# Fitting a helical minibinder to a bacterial transcriptional regulator

A surface that mixes hydrophobic and charged side chains poses a double problem. A binder has to cover the nonpolar groups closely, while leaving each nearby charge either a partner or access to water. Our target, a transcriptional regulatory protein from Alphaproteobacteria, offers such a surface, formed mostly by helices.

The target sequence, which may be one domain of the protein: MENNEPNLDAVFHALADPTRRAVLQALVKGEATVSDLAAPHDMGLPAFMKHLSVLEAAGLVKSDKVGRVRTCALDPATMIATERWFEEQRAFWQGRYAQLDDLVAALQGEKK

The starting minibinder, 88 residues long: PSENERREMKVEEILAILKAFLKIFEGSPEMKEVVKNIRDAIDYIEELLKEPEKITREDVGKSKLLLFIIQIQIVDQLKEIAEKRKNQ

The predicted pose of the binder on its target:
């Protein structure tokens, strides 16, 4: 069944935010509690939970509650299913590498 | 090549790209946060490669997600630096 394919629009939407990207990177190392994930971010817990909801709706994160503790992890099925998708985005980044030369020059100032 | 060898090769390819990014950006103070994220990604992948026969499809997917996130972070940070310099 192809119903397990990730929703690419939802995945792109989820990745468009620096808080959500940081959460995903932290979860690559392993699961973490909502409290631990929220701690580095300067926002209230309700605002942080909205970010988790977006990640869960995109299928990137799953959570499990045991008692009062909610633990989050990257969704294993989504990681497996998107392996091919991330590889196919290589052409996207090849086109952007020309822009990268210009951006690196801006980083180093306007000297020639 | 076997499935295990294919997964190891994919992970090694990602590692090489991340190390190239590190070399480009490690000397820039304005890129410090991105550089830290690149180093963390390299550490994760090097840990996987200590036991390459145990690398799963999930590990490959995580590695590719991590690379994609870092590419977004690089572009976003460089654009932010360029915008700041325009407004000064």
């Amino acid at each position: 069944m192809e119903n397990n394919e990730p929703n690419l629009d939802a995945v792109f939407h989820a990745l468009a935010d620096p808080t959500r990207r940081a959460v995903l990177q932290a979860l690559v190392k392993g699961e973490a509690t909502v409290s631990d994930l929220a701690a580095p971010h300067d926002m209230g817990l309700p605002a942080f939970m909205k970010h988790l909801s977006v990640l869960e709706a995109a299928g990137l994160v799953k959570s499990d509650k045991v008692g009062r503790v909610r633990t989050c992890a990257l969704d294993p099925a989504t990681m497996i299913a998107t392996e091919r998708w991330f590889e196919e985005q290589r052409a996207f980044w090849q086109g952007r590498y020309a822009q990268l030369d210009d951006l690196v020059a801006a980083l180093q100032g306007e000297k020639k | 090549p076997s499935e295990n060898e294919r997964r190891e090769m994919k992970v090694e390819e990602i590692l090489a790209i991340l190390k190239a990014f590190l070399k480009i950006f490690e000397g820039s103070p304005e890129m410090k946060e991105v550089v830290k994220n690149i180093r963390d990604a390299i550490d994760y992948i090097e840990e996987l490669l200590k036991e390459p026969e145990k690398i799963t499809r999930e590990d490959v997917g995580k590695s590719k997600l991590l690379l994609f996130i870092i590419q977004i972070q690089i572009v976003d940070q460089l654009k932010e630096i360029a915008e700041k310099r325009k407004n000064q």

Every structure and binding outcome here is predicted by computation, and none is measured.

The binder has three helices, and the third makes most of the starting contacts. Each design applies substitutions to the best binder so far, called the reference, and is compared with it. The starting minibinder is the first reference.

## Design 1: valine 60 to lysine

Changing valine 60 to lysine weakens the modelled interaction. Val60, on the binder's third helix, rests against target Glu83. Lysine might seem a natural partner for that acid, but the variant has no reliably predicted bound position, so there is no evidence that the charges pair. Valine stays.

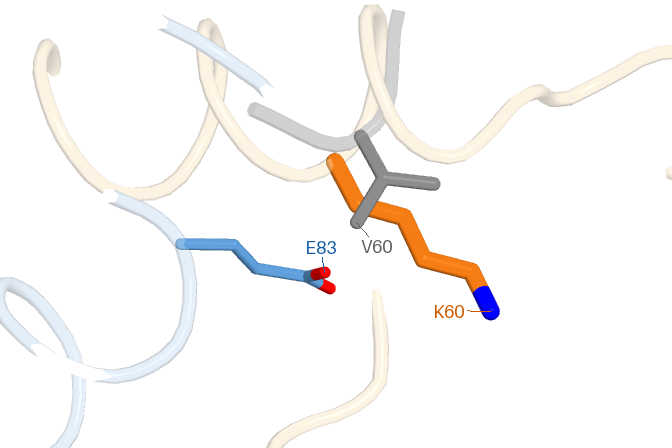
Valine 60 to lysine beside target Glu83, with the old side chain gray, the new one orange and target residues blue. Here and below, any dashes link polar atoms that lie close in one sampled model; only those that persist from model to model count as bonds in the text.

## Design 2: glutamate 58 to aspartate

With glutamate 58 to aspartate, the modelled interaction gets much weaker. Glu58, also on the third helix, lies against target Pro76 and Met79, both nonpolar. Aspartate keeps the charge but has one less methylene, so it plausibly offers them less carbon to pack against. The variant's placement is too uncertain to confirm this, and it is set aside.

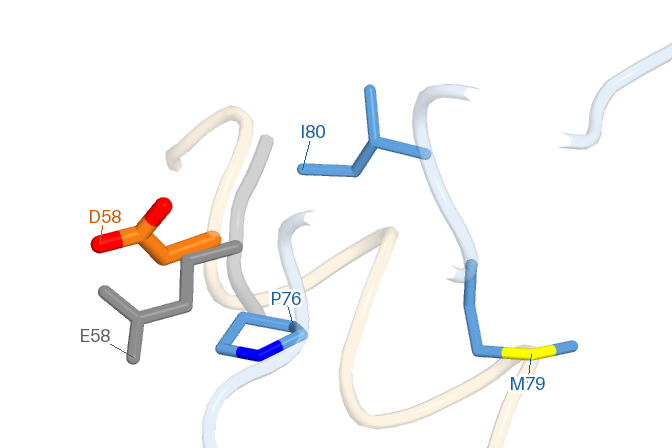
Glutamate 58 to aspartate, with target Pro76, Met79 and Ile80.

## Design 3: glutamate 58 to arginine

Glutamate 58 to arginine also makes the modelled interaction much weaker, and no dependable complex emerges. Arginine adds length and reverses the charge, but target Pro76 and Met79 offer no counter-charge of either sign. A bulky guanidinium group may be hard to accommodate beside them. The reference is unchanged.

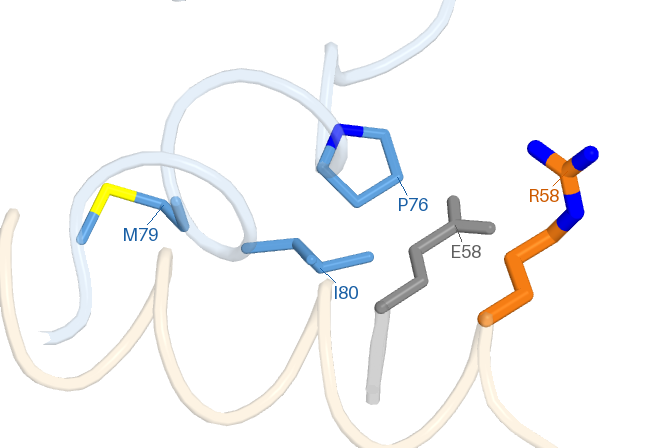
Glutamate 58 to arginine near target Pro76, Met79 and Ile80.

## Design 4: isoleucine 74 to methionine

The modelled interaction weakens sharply on changing isoleucine 74 to methionine. The binder's Ile74 only grazes target Leu100, and the variant cannot be placed with confidence, so the contacts do not explain a loss this large. Exchanging a branched hydrophobic side chain for a flexible one is not automatically safe, and isoleucine is retained.

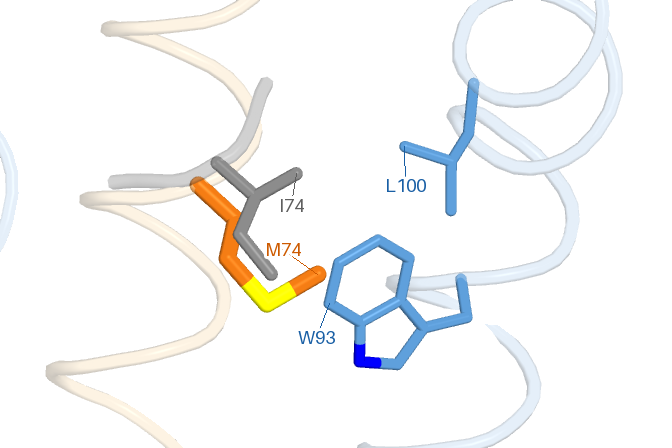
Isoleucine 74 to methionine, with target Trp93 and Leu100.

## Design 5: valine 60 to histidine

Valine 60 to histidine gives a much weaker modelled interaction and is dropped. A polar ring replaces the compact side chain that meets target Glu83, and the binding geometry becomes uncertain. Together with the lysine result, this suggests that the position takes poorly to larger, more polar residues.

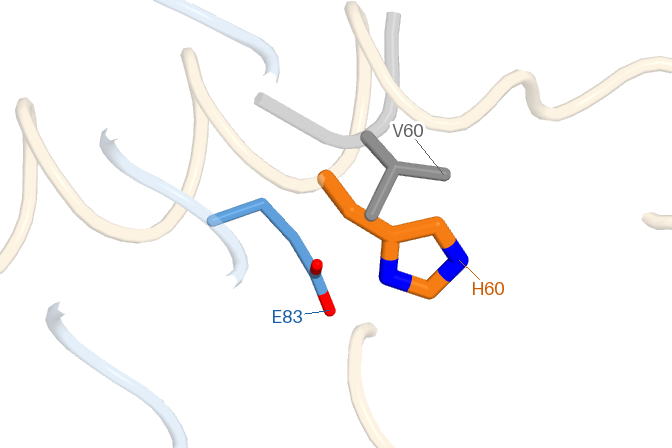
Valine 60 to histidine next to target Glu83.

## Design 6: isoleucine 72 to methionine and arginine 85 to leucine

Combining isoleucine 72 to methionine with arginine 85 to leucine leaves the modelled interaction weaker. On the third helix, Ile72 touches target Arg21, while Met72 also reaches target Leu15 and Trp93. Near that helix's end, Arg85 skims target Ala106 and Leu107, whereas Leu85 meets target Lys111.

Elsewhere, binder Lys64 gains a salt bridge to target Glu83 and loses its packing against Phe86. Broader contact need not mean a better fit. Neither substitution can be blamed alone, and neither is kept.

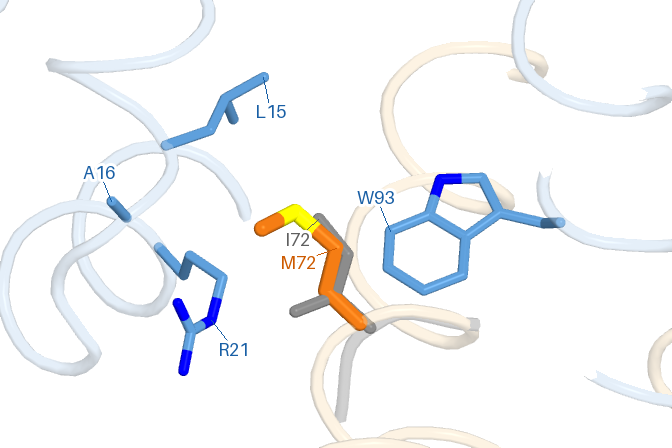
Isoleucine 72 to methionine among target Leu15, Ala16, Arg21 and Trp93.

## Design 7: isoleucine 69 to tyrosine and glutamine 71 to histidine

Isoleucine 69 to tyrosine and glutamine 71 to histidine together weaken the modelled interaction greatly. Midway along the third helix, Ile69 sits against target Arg21 and Leu24, while Gln71 touches target Trp93 and hydrogen-bonds to Tyr97. Tyrosine could crowd the first site, or histidine could miss the hydrogen bond. With no trustworthy complex and no single substitutions, we cannot tell which. Both are discarded.

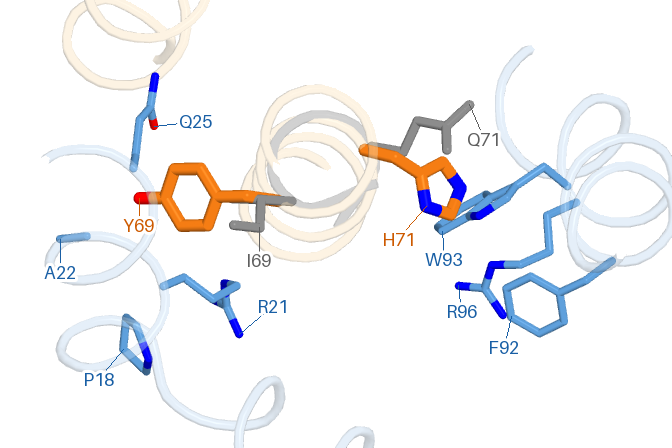
Isoleucine 69 to tyrosine and glutamine 71 to histidine, overlaid on the earlier design's pose, with target residues including Arg21, Gln25 and Trp93.

## Design 8: glutamate 30 to asparagine

After glutamate 30 to asparagine, the modelled interaction is about the same. Glu30 lies in the loop after the binder's first helix and only brushes target Leu107. The neutral asparagine finds no lasting partner, and binder Leu78 loses its contact with target Leu107 at no evident cost. The reference stands.

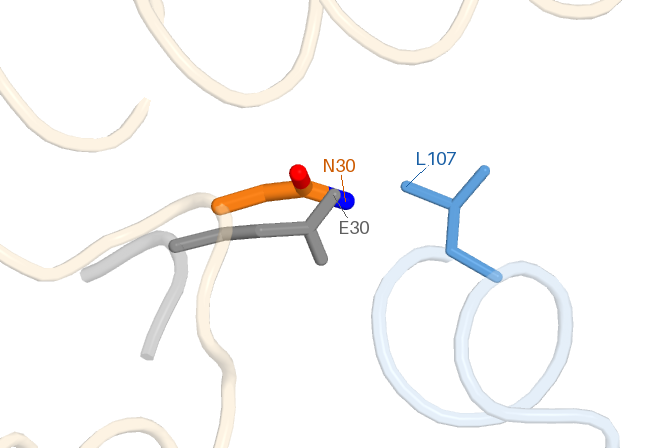
Glutamate 30 to asparagine near target Leu107.

## Design 9: glutamate 30 to histidine

Glutamate 30 to histidine likewise leaves the modelled interaction essentially unchanged. Histidine makes the same glancing contact with target Leu107, while binder Phe68 loses touch with target Trp85. An acid, an amide and a ring fare alike, probably because this loop position is peripheral. Glutamate remains.

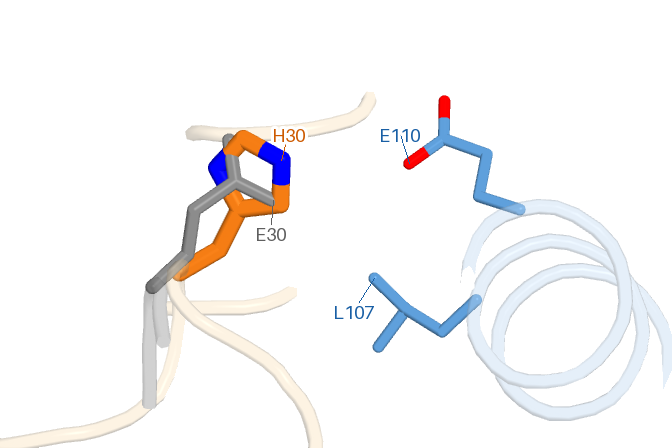
Glutamate 30 to histidine, with target Leu107 and Glu110.

## Design 10: asparagine 37 to histidine and glutamate 58 to tryptophan

Pairing asparagine 37 to histidine with glutamate 58 to tryptophan makes the modelled interaction far weaker. Asn37, on the second helix, lies against target Gln25 and shares a backbone hydrogen bond with it. Histidine may disturb that arrangement, or tryptophan may be too large beside target Pro76 and Met79. The variant has no well-defined bound position, the two effects cannot be separated, and the pair is dropped.

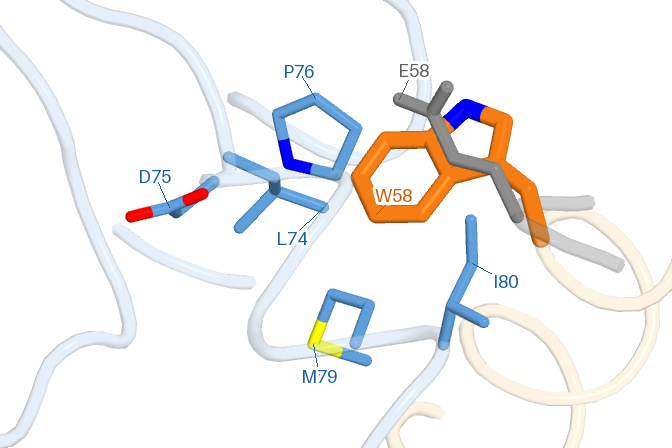
Glutamate 58 to tryptophan, with target Leu74, Asp75, Pro76, Met79 and Ile80.

## Design 11: lysine 64 to serine

With lysine 64 to serine, the modelled interaction gets stronger. Lys64, on the third helix, touches target Glu83 and Phe86 and forms a salt bridge with Glu87. Serine retains only the Phe86 contact, while binder Glu13 gains a salt bridge to target Arg90.

Exposed salt bridges often contribute little, because water competes for both charges. A short side chain may also let the helix settle more comfortably against the target. This design becomes the reference, carrying Ser64 forward.

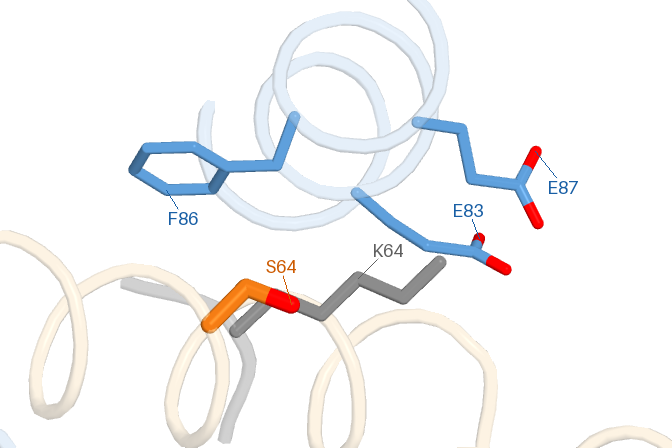
Lysine 64 to serine beside target Glu83, Phe86 and Glu87.

## Design 12: serine 64 to glutamine

Changing serine 64 to glutamine weakens the modelled interaction. Glutamine still meets target Phe86, and binder Asn37 gains packing against target Gln25, so the contacts show no obvious cause. Since serine outdoes both a long charged residue and a long neutral one, small size seems to be its advantage. Ser64 stays.

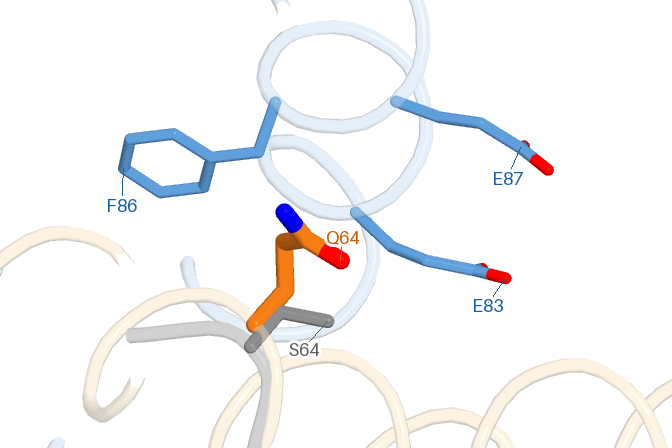
Serine 64 to glutamine beside target Glu83, Phe86 and Glu87.

## Design 13: glutamine 73 to arginine

Glutamine 73 to arginine produces a much weaker modelled interaction. In the reference, Gln73 hydrogen-bonds from the third helix to target Gln25. Arginine holds no stable contact, and binder Ile69 also loses its packing on that glutamine. An amide both donates and accepts hydrogen bonds, and the longer, donor-only arginine probably cannot reproduce its fit. Glutamine is kept.

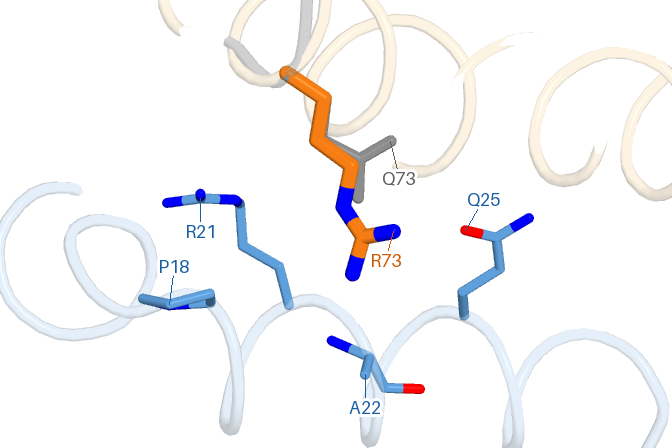
Glutamine 73 to arginine, with target Pro18, Arg21, Ala22 and Gln25.

## Design 14: arginine 85 to lysine

Arginine 85 to lysine makes little difference to the modelled interaction. In this reference, binder Arg85 leans on target Leu107 and hydrogen-bonds to its backbone. Lysine keeps the charge but neither contact, which suggests that these contacts at the helix end contribute little. The reference keeps arginine.

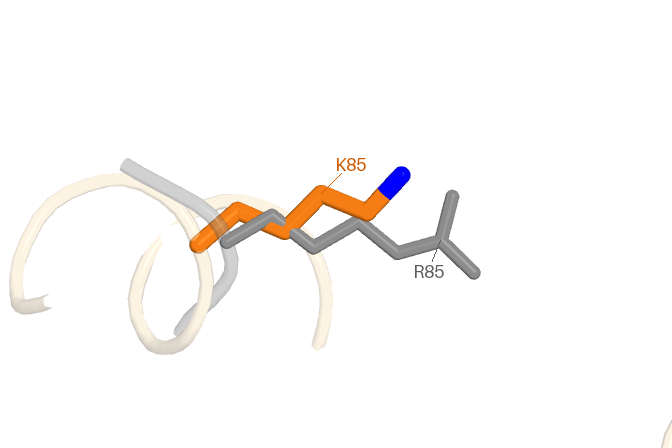
Arginine 85 to lysine, with the old binder overlaid on the new pose and no target residue near enough to draw.

## Design 15: glycine 61 to isoleucine

On changing glycine 61 to isoleucine, the modelled interaction becomes far weaker. Gly61, on the third helix, scarcely reaches target Met79 and Glu83, whereas isoleucine presses against both and against Ile80. Binder Lys10 and Ile17 gain contacts with target Arg90 and Trp93, respectively.

However, target Glu83 loses its salt bridge with binder Lys10 and its packing with binder Val60, and binder Glu58 leaves target Met79. The added bulk probably acts as a wedge where the helices approach closely. Glycine remains.

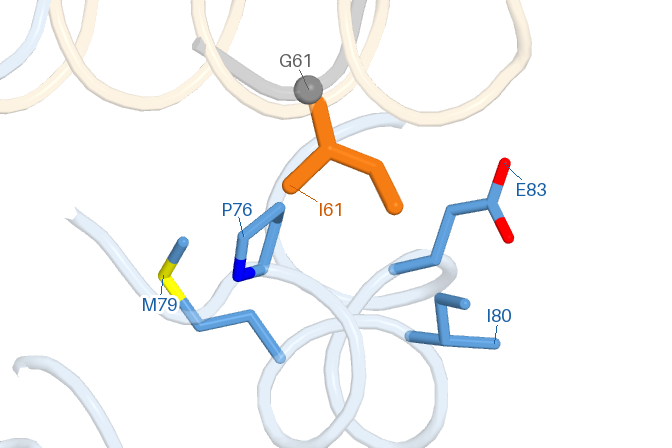
Glycine 61 to isoleucine among target Pro76, Met79, Ile80 and Glu83.

## Design 16: glutamate 58 to phenylalanine

Glutamate 58 to phenylalanine strengthens the modelled interaction. The ring keeps the contacts with target Pro76 and Met79 and extends to target Leu74, on a strand. This nonpolar patch plausibly prefers a hydrophobic partner to glutamate, aspartate or arginine. The earlier tryptophan is larger and comes with a second substitution, so it does not contradict that reading.

Binder Phe21 now meets target Tyr97, binder Ser64 hydrogen-bonds to target Arg90, and binder Lys62 trades target Met79 for Val28. Binder Arg57 loses a salt bridge with target Glu83. The new reference carries Phe58 and Ser64.

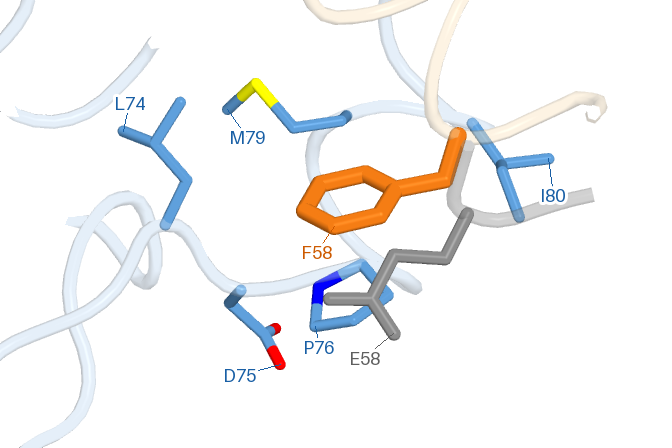
Glutamate 58 to phenylalanine, with target Leu74, Asp75, Pro76, Met79 and Ile80.

## Design 17: valine 75 to alanine

With valine 75 to alanine, the modelled interaction holds roughly steady. Neither side chain consistently reaches the target from the third helix in this comparison, which may be why trimming it matters so little. Binder Phe21 loses its contact with target Tyr97 without a clear penalty. Valine is retained.

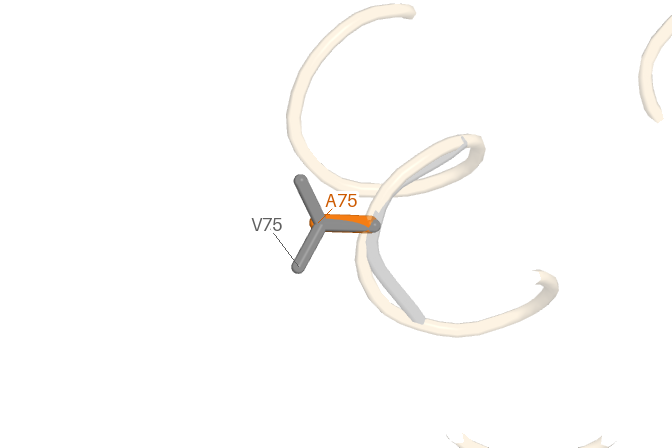
Valine 75 to alanine, with the old binder superimposed on the new pose and no target residue close enough to show.

## Design 18: phenylalanine 25 to tyrosine and glutamine 71 to aspartate

Phenylalanine 25 to tyrosine plus glutamine 71 to aspartate yields a stronger modelled interaction. On the first helix, Phe25 has no persistent partner in the reference, whereas Tyr25 rests on target Leu107. Binder Asp71 preserves glutamine's hydrogen bond to target Tyr97, lies against Trp93 and forms a salt bridge with Arg90. A carboxylate seems well suited to this pairing of a hydroxyl donor and a positive charge.

Binder Ile24, Met31 and Leu65 gain contacts with target Gln108, Leu107 and Leu74, respectively. Meanwhile, binder Ile14 and Ser64 let go of target Arg90, and binder Ile17 of target Tyr97. The gain cannot be assigned to either substitution alone, and both enter the reference.

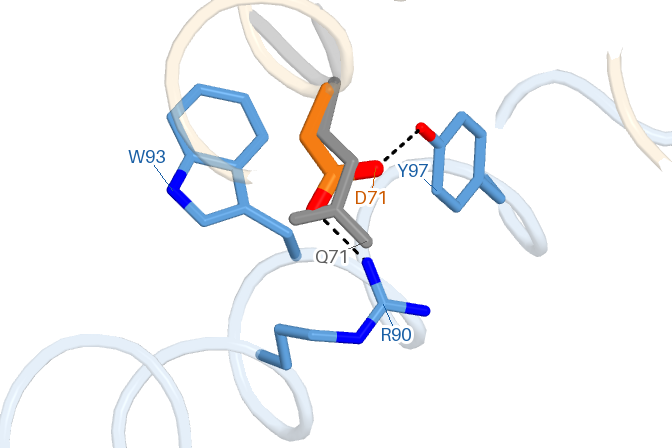
Glutamine 71 to aspartate beside target Arg90, Trp93 and Tyr97, with the old binder overlaid on the new pose.

## Design 19: isoleucine 17 to serine and lysine 79 to glutamate

Isoleucine 17 to serine with lysine 79 to glutamate makes the modelled interaction much weaker. Binder Lys79 hardly reaches target Leu100, while Glu79 packs against it and forms a salt bridge with target Arg96. Binder position 17 remains marginal, grazing target Arg90 before and Tyr97 after.

Binder Val75, Leu78 and Ile81 gain contacts, but first-helix residues Phe21, Ile24 and Tyr25 lose theirs with target Tyr97, Gln108 and Leu107. Removing isoleucine may loosen that helix, although the charge reversal could also be responsible. Neither substitution is kept.

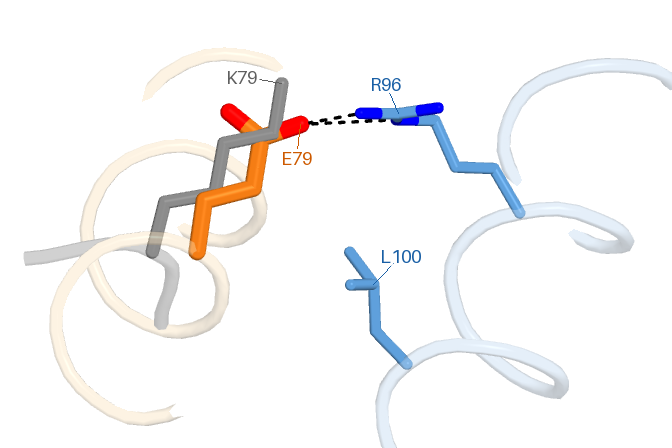
Lysine 79 to glutamate, with target Arg96 and Leu100.

## The final design

Design 18 is the best overall, with a much stronger modelled interaction than the starting binder. It carries phenylalanine 25 to tyrosine, glutamate 58 to phenylalanine, lysine 64 to serine and glutamine 71 to aspartate.

Its sequence: PSENERREMKVEEILAILKAFLKIYEGSPEMKEVVKNIRDAIDYIEELLKEPEKITRFDVGKSSLLLFIIDIQIVDQLKEIAEKRKNQ

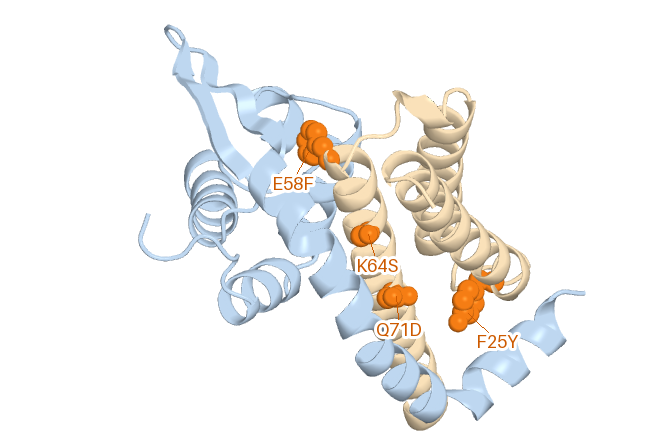
The final complex, with the target pale blue, the binder pale orange and side chains that differ from the start as orange spheres.

## What this target wants from a binder

The predictions favor a long helix with a hydrophobic face. At its center, binder Phe68 contacts target Phe12, Leu15, Phe86, Gln89 and Trp93, flanked by binder Leu65, Ile69 and Ile72. Toward one end, a phenyl ring at binder position 58 covers target Leu74, Pro76 and Met79. Toward the other, binder Leu78 meets target Leu100, Leu103 and Val104, while binder Tyr25 and Met31 cover target Leu107.

The favored polar residues have specific partners: binder Asp71 pairs with target Arg90 and Tyr97, binder Gln73 with target Gln25, and binder Asp76 with target Arg21. Some of these roles, including those of binder Phe68 and Asp76, rest on modelled contacts alone, and Asp71 is tested only alongside Tyr25.

Opposite target Glu83 and Phe86, the predictions favor compact binder residues: valine at 60, glycine at 61 and serine at 64. They argue against added bulk at those positions, charge at 58, arginine at 73 and methionine at 74. They also caution against gaining a local contact at the expense of packing elsewhere along the interface.